# Side-chain substitutions in an antibody against an AraC/XylS-type domain

Target, an HTH araC/xylS-type domain-containing protein from Lachnospiraceae (possibly one domain of it): MISVAPRHTSMWVHADYYYKALQFIRLNYPDPELSVARIADHMGISRSHLYRIFDSVSHQSIQDCILSFRLKKAAALLKNSAAAIGEIAQSCGFSNQSHFTSIFKQYYGETPSSYRKDK

Starting antibody Fv: VH: EVQLQQSGADLVKPGASVKLSCTASGFGDFIPFIHWVKQRPEQGLEWIGRIELDYDHKKYDPKFQGKATITTDTSSNTAYLQLSSLTSEDTAVYYCASHHMFRGNLVLYWGQGTSVTVSS VL: DIQMTQSPASLSASVGETVTITCRASGNVNKQLAWYQQKQGKSPQLLVYSASNLFDGVPSRFSGSGSGTQYSLKINSLQPEDFGSYYCQHYSTPIWTFGGGTKLEIK

The prefixes H: and L: mark the antibody's heavy and light chains, and unprefixed residues belong to the target. Numbering runs sequentially along each chain. Every structure and binding effect here is computed, and nothing has been measured.

The site is largely helical. The first and third heavy-chain loops meet around the aromatic Tyr107 and Tyr108 and the stretch from Asp64 to Lys72. The second faces a more charged patch that includes Glu110, Tyr115 and Asp118.

Each mutant is made from and compared with the parent sequence, the best design so far. Substitutions carry forward only where stated.

## H:histidine 57 to valine, H:methionine 101 to valine

H:His57 rests against Tyr115 and hydrogen-bonds to Asp118. H:Met101 contacts Asp64, Leu67 and Tyr107, while its backbone bonds to Gln60.

Predicted affinity decreases sharply. No reliable structure emerges. Valine plausibly lacks the reach of either residue, but the two effects cannot be separated.

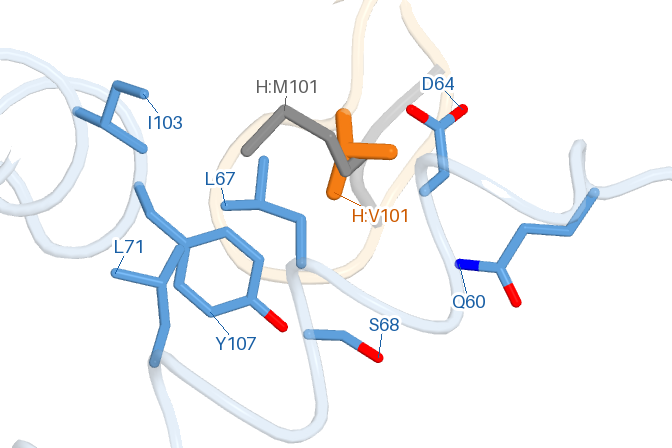
The site of H:methionine 101 to valine near Asp64, Leu67 and Tyr107, with close-ups using gray for old side chains, orange for new and blue for the target. Each close-up shows one of several predicted models, with close polar atoms joined by dashes; the text follows the consensus of the predictions, so the two can differ.

## H:phenylalanine 27 to leucine, H:aspartate 29 to glycine

H:Phe27 has no consistent partner. H:Asp29 forms a salt bridge with Arg26, and its backbone bonds to Lys72.

This mutant outperforms in silico and becomes the parent sequence. H:Leu27 settles against Tyr19 and Val57, H:Gly29 grazes Tyr18 and Gln60, and H:Met101 loses its bond to Gln60. New hydrophobic contact, perhaps helped by glycine's flexibility, may outweigh the lost polar interactions.

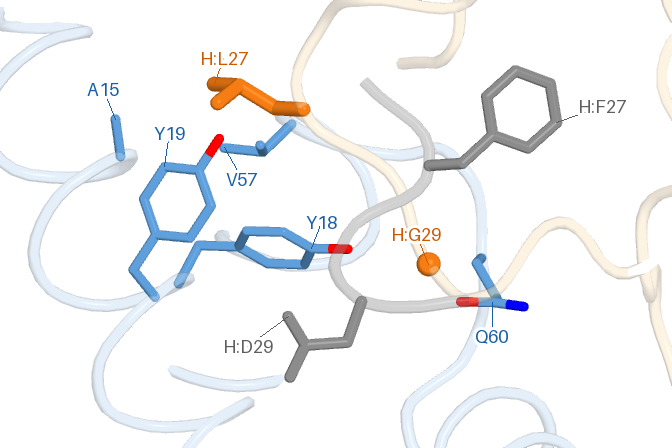
H:phenylalanine 27 to leucine and H:aspartate 29 to glycine near Tyr18, Tyr19 and Val57, with the old antibody overlaid on the new pose.

## H:leucine 27 to phenylalanine, H:isoleucine 31 to leucine

H:Leu27 lies against Tyr19 and Val57, whereas H:Ile31 makes no lasting target contact.

Computed binding goes down. Neither new residue engages the target steadily. Losing the leucine's packing is a likely cost, though H:Leu31 could also alter the loop's shape.

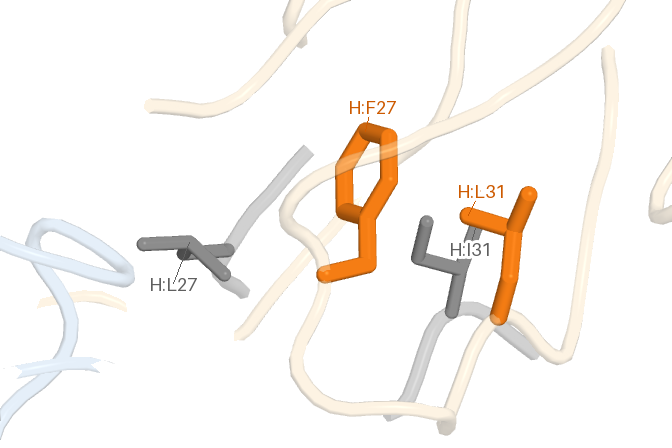
H:leucine 27 to phenylalanine and H:isoleucine 31 to leucine, old antibody overlaid on the new pose, with no target residue near enough to draw.

## H:isoleucine 31 to leucine, H:glutamate 52 to aspartate

H:Ile31 has no regular target partner, while H:Glu52 both leans on Tyr115 and hydrogen-bonds to it.

The predicted effect is negative. H:Leu31 remains unengaged, and H:Tyr55 picks up Lys79. H:Asp52 keeps the hydrogen bond but loses the packing, suggesting that glutamate's extra methylene is useful.

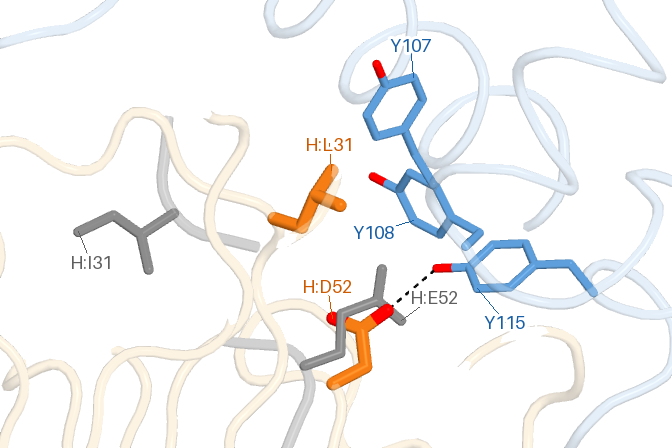
H:glutamate 52 to aspartate and H:isoleucine 31 to leucine, with Tyr107, Tyr108 and Tyr115.

## H:leucine 27 to phenylalanine, H:aspartate 54 to tyrosine

H:Leu27 touches Tyr19 and Val57, and H:Asp54 pairs with the positive Lys72.

The mutant underperforms badly in silico, and its placement on the target is uncertain. Tyrosine cannot form the salt bridge and may be too bulky, but removing H:Leu27 could contribute too.

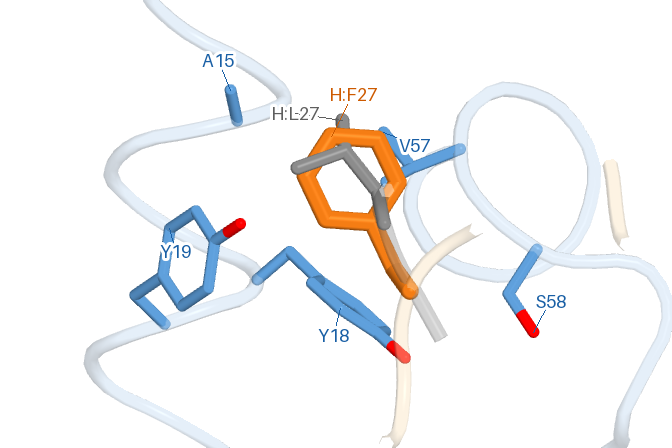
The site of H:leucine 27 to phenylalanine, with Tyr18, Tyr19 and Val57.

## H:leucine 27 to phenylalanine, H:glycine 28 to leucine

H:Leu27 sits on Tyr19 and Val57, while H:Gly28 only brushes Tyr18 and Ser58.

Predicted affinity increases, making this the parent sequence. H:Leu28 packs against Tyr18, and H:Phe27 now finds Gln60. Elsewhere, H:Tyr55 meets Lys79, Ser68 trades H:Phe30 for H:Met101, and L:Gln32 bonds to the Lys105 backbone. Leucine offers the Tyr18 ring a nonpolar surface that glycine lacks. It may also reposition the loop, which would explain why a previously idle phenylalanine makes contact.

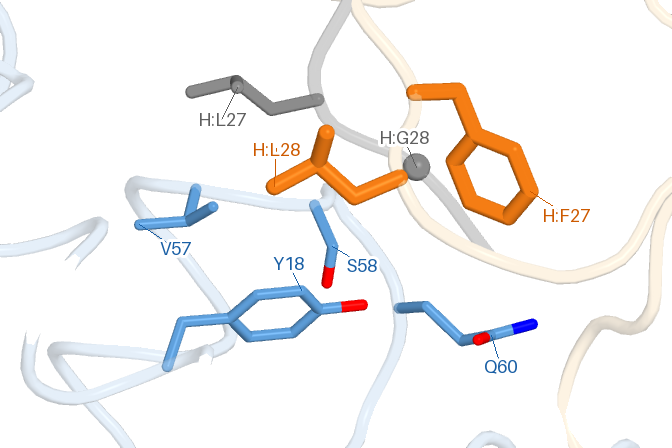
H:leucine 27 to phenylalanine and H:glycine 28 to leucine near Tyr18 and Gln60, with the old antibody overlaid on the new pose.

## H:glutamate 52 to aspartate, H:methionine 101 to valine

H:Glu52 engages Tyr115. H:Met101 now spans Asp64, Leu67, Ser68 and Tyr107, and its backbone bonds to Tyr107.

Computed binding goes down steeply. H:Val101 retains only packing with Tyr107, and H:Asp52 only its hydrogen bond. Both shorter side chains probably leave surface uncovered, and a regained salt bridge from H:Asp54 to Lys72 does not compensate.

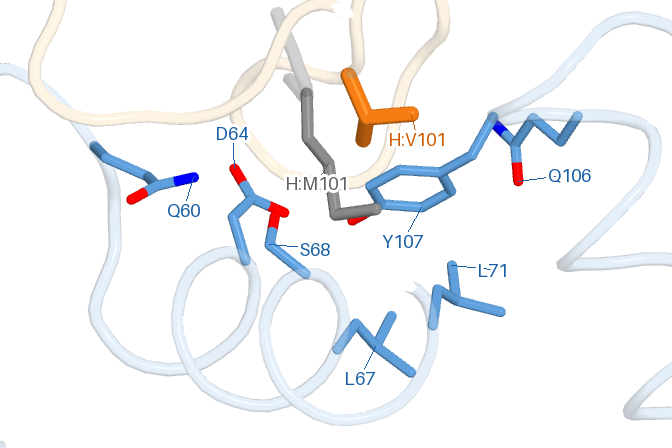
H:methionine 101 to valine, with Asp64, Leu67, Ser68 and Tyr107.

## H:proline 32 to glutamine, H:phenylalanine 102 to lysine

H:Pro32 nestles against Tyr107 and Tyr108, and H:Phe102 skims Asp64.

The predicted effect is strongly negative. H:Gln32 contacts Lys72 and Tyr107 and hydrogen-bonds to Tyr108, while H:Lys102 forms no salt bridge with Asp64. H:Phe30 loses Lys72, and H:Arg50 loses Glu110. Proline's rigidity may be worth more than a new hydrogen bond.

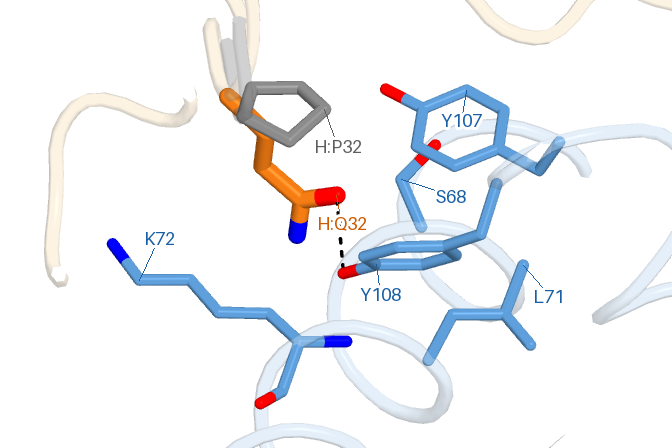
H:proline 32 to glutamine, with Lys72, Tyr107 and Tyr108.

## H:histidine 100 to serine, H:methionine 101 to valine

H:His100 lightly touches Tyr107, while H:Met101 bridges that ring and Asp64, Leu67 and Ser68.

There is a large decrease in predicted affinity. H:Ser100 merely grazes Gln60. H:Val101 reaches Asp64 and Tyr107 but misses Leu67 and Ser68, and L:Gln32 releases Lys105. Valine again seems too short, although serine's share is unknown.

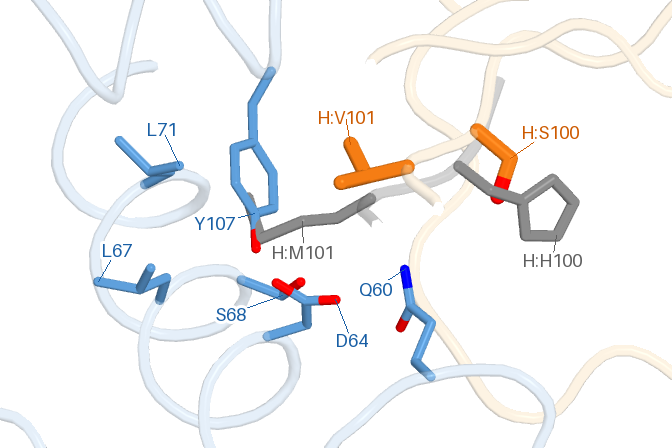
H:histidine 100 to serine and H:methionine 101 to valine, with Gln60, Asp64, Leu67 and Tyr107.

## H:phenylalanine 102 to aspartate, L:threonine 93 to serine

Both original residues make glancing contacts, H:Phe102 with Asp64 and L:Thr93 with Gly109.

In silico, the mutant underperforms by a wide margin. L:Ser93 behaves much like threonine, but H:Asp102 puts a negative charge beside Asp64, and H:His99 loses its packing with Tyr107. Charge repulsion is a likely contributor.

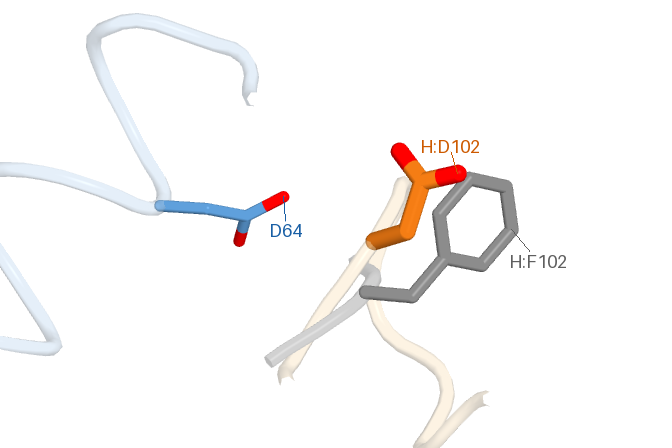
H:phenylalanine 102 to aspartate, beside Asp64.

## H:phenylalanine 102 to proline, H:leucine 106 to alanine

H:Phe102 hardly reaches Asp64, whereas H:Leu106 presses against Tyr107.

Predicted affinity decreases greatly. H:Ala106 makes no steady contact, the antibody shifts, and H:Pro32 leaves Tyr107 and Tyr108. Alanine is probably too small to cover the ring, and proline may distort the loop.

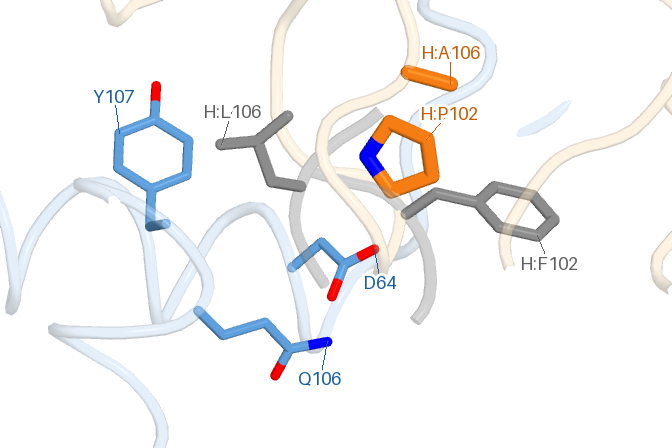
H:phenylalanine 102 to proline and H:leucine 106 to alanine, with Asp64, Gln106 and Tyr107.

## H:phenylalanine 27 to tyrosine, H:leucine 106 to methionine

H:Phe27 rests on Gln60, and H:Leu106 on Tyr107.

Computed binding is essentially unchanged, so the parent sequence stays. H:Tyr27 moves to Ser58, H:Met106 keeps Tyr107, and L:Ser50 gains a hydrogen bond to Gln106. Both substitutions roughly preserve size and character, which probably explains the tolerance.

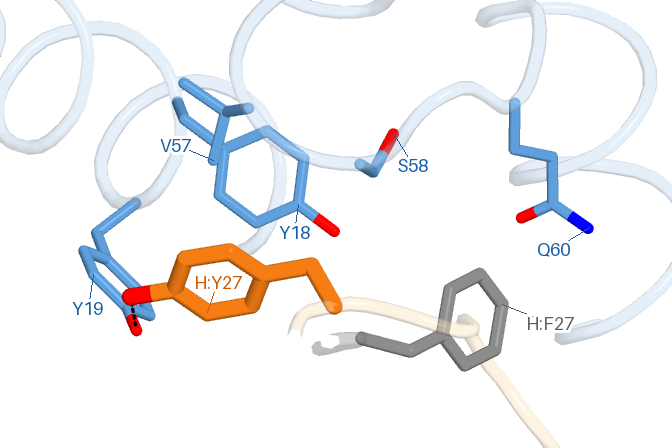
H:phenylalanine 27 to tyrosine, with Ser58 and Gln60.

## H:proline 32 to aspartate, H:leucine 106 to phenylalanine

H:Pro32 and H:Leu106 share Tyr107, and the proline also touches Tyr108.

The predicted effect is large and negative. H:Asp32 replaces packing with a hydrogen bond to Tyr107. H:Phe106 still contacts that ring, but the antibody moves and H:Arg50 loses Glu110. A charge beside the aromatic pair, or extra bulk, may disturb the fit.

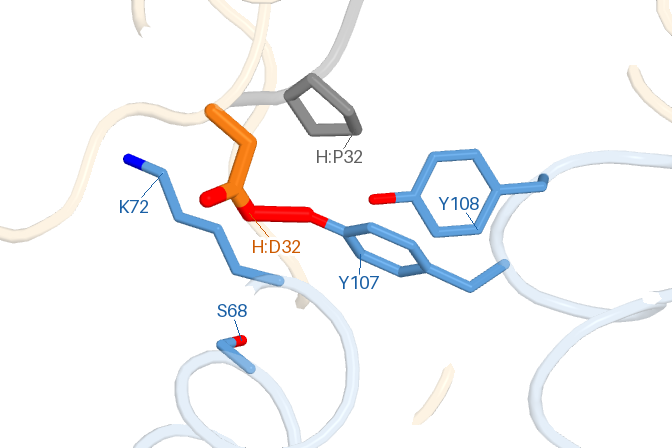
H:proline 32 to aspartate, with Lys72, Tyr107 and Tyr108.

## H:glutamate 52 to aspartate, H:histidine 99 to asparagine

H:Glu52 lies against Tyr115 and bonds to it. H:His99 packs against Tyr107 and bonds to its backbone.

This mutant underperforms in silico. H:Asn99 preserves histidine's interactions, but H:Asp52 again keeps only the hydrogen bond. H:Phe27 also leaves Gln60, and H:Met101 loses its backbone bond to Tyr107. These small losses may add up.

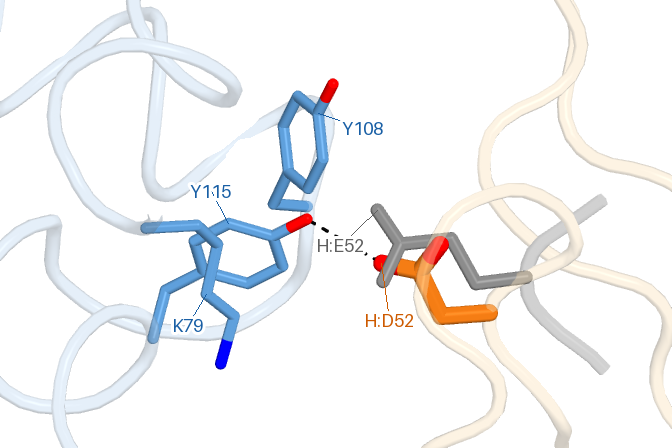
H:glutamate 52 to aspartate, with Lys79, Tyr108 and Tyr115.

## H:glutamate 52 to aspartate, L:tyrosine 91 to leucine

H:Glu52 holds Tyr115, while L:Tyr91 brushes Gln106 and Gly109.

Computed binding goes far down. The antibody settles differently, with H:Asp52 leaving Tyr115 for a salt bridge to Lys72. L:Leu91 just grazes Gly109. The lost tyrosine may have supported neighboring loops, though its faint target contacts cannot establish that.

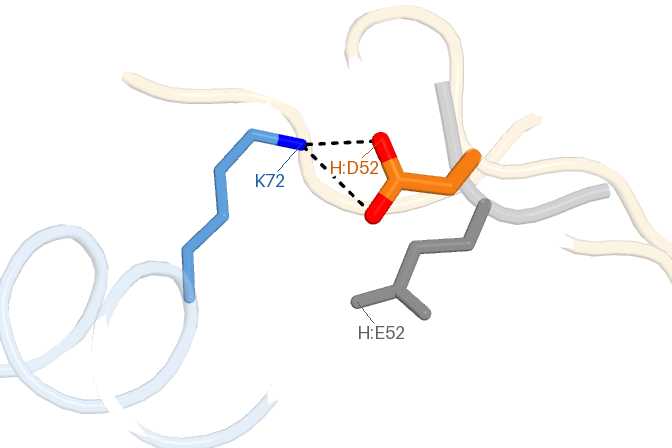
H:glutamate 52 to aspartate beside Lys72, with the old antibody overlaid on the new pose.

## H:tyrosine 55 to glutamine, H:methionine 101 to isoleucine

H:Tyr55 lies along Lys79, and H:Met101 contacts Asp64, Leu67, Ser68 and Tyr107.

Predicted affinity decreases substantially. H:Gln55 makes only faint contacts around Lys79. H:Ile101 keeps packing with Leu67 and Tyr107 but loses the rest. Hydrophobicity alone seems insufficient: isoleucine, like valine, branches near the backbone and lacks methionine's flexible reach.

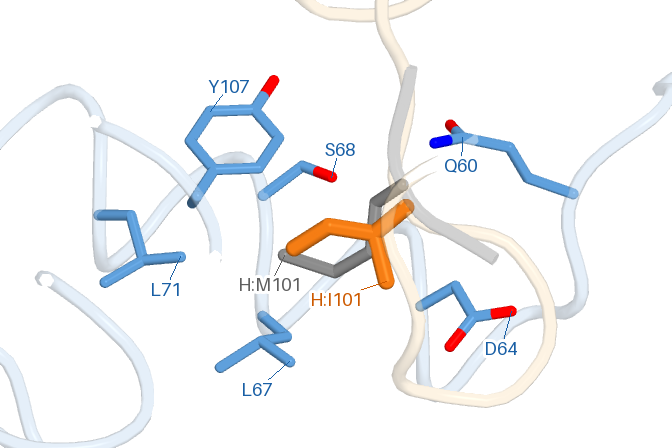
H:methionine 101 to isoleucine, with Asp64, Leu67, Ser68 and Tyr107.

## H:phenylalanine 33 to leucine, H:phenylalanine 102 to arginine

H:Phe33 packs against Tyr108, while H:Phe102 sits at the fringe of Asp64.

The mutant greatly underperforms in silico. H:Leu33 only skims Tyr107 and Tyr108, and H:Arg102 forms no salt bridge with Asp64. Lost aromatic packing is a plausible cause. However, every mutant replacing H:Phe102 fares poorly, which that residue's slight target contact does not explain.

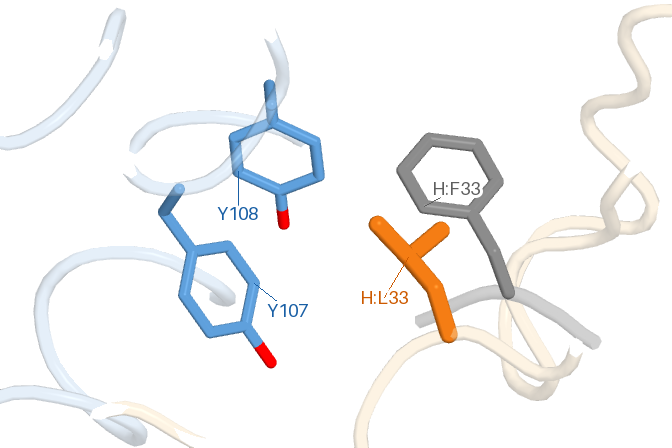
H:phenylalanine 33 to leucine, with Tyr107 and Tyr108.

## The final design and what the target wants

The best design overall is the mutant combining H:leucine 27 to phenylalanine with H:glycine 28 to leucine. Because H:Phe27 is restored, it differs from the start only by H:glycine 28 to leucine and the inherited H:aspartate 29 to glycine. Its predicted affinity is far higher than the starting design's.

Final sequence: VH: EVQLQQSGADLVKPGASVKLSCTASGFLGFIPFIHWVKQRPEQGLEWIGRIELDYDHKKYDPKFQGKATITTDTSSNTAYLQLSSLTSEDTAVYYCASHHMFRGNLVLYWGQGTSVTVSS VL: DIQMTQSPASLSASVGETVTITCRASGNVNKQLAWYQQKQGKSPQLLVYSASNLFDGVPSRFSGSGSGTQYSLKINSLQPEDFGSYYCQHYSTPIWTFGGGTKLEIK

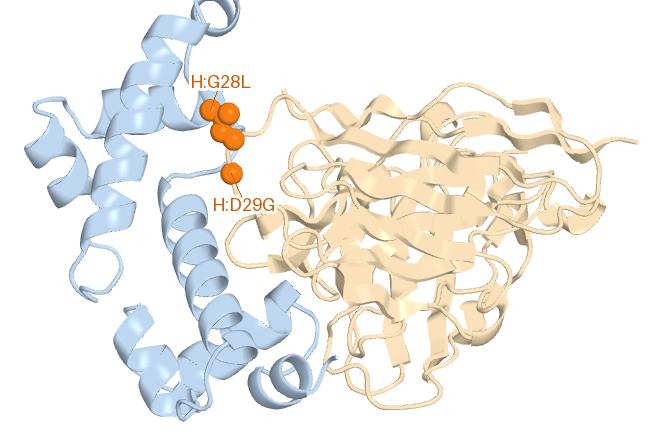
The final complex, with the target pale blue, the antibody pale orange and side chains that differ from the start as orange spheres.

Since substitutions come in pairs, lessons about single positions remain inferences. The predictions favor surrounding Tyr107 and Tyr108 with rigid H:Pro32, aromatic H:Phe33, hydrogen-bonding H:His99 and a medium-sized nonpolar residue such as H:Leu106 or H:Met106. Long, unbranched H:Met101 links this core to Asp64, Leu67 and Ser68.

On one flank, they favor glutamate's reach at H:Glu52 against Tyr115, alongside positive H:Arg50 and H:Lys59 facing the acidic Glu110 and Asp118 patch. On the other, where the predicted gains arise, they favor a leucine against Tyr18 or Tyr19, best as H:Leu28 beside flexible H:Gly29.

The predictions disfavor shortening the core side chains, replacing H:Pro32 with a polar residue, and exchanging H:Phe102 for proline or a charged residue, including an acid next to Asp64. A new hydrogen bond or salt bridge does not appear to repay lost packing around the central tyrosines.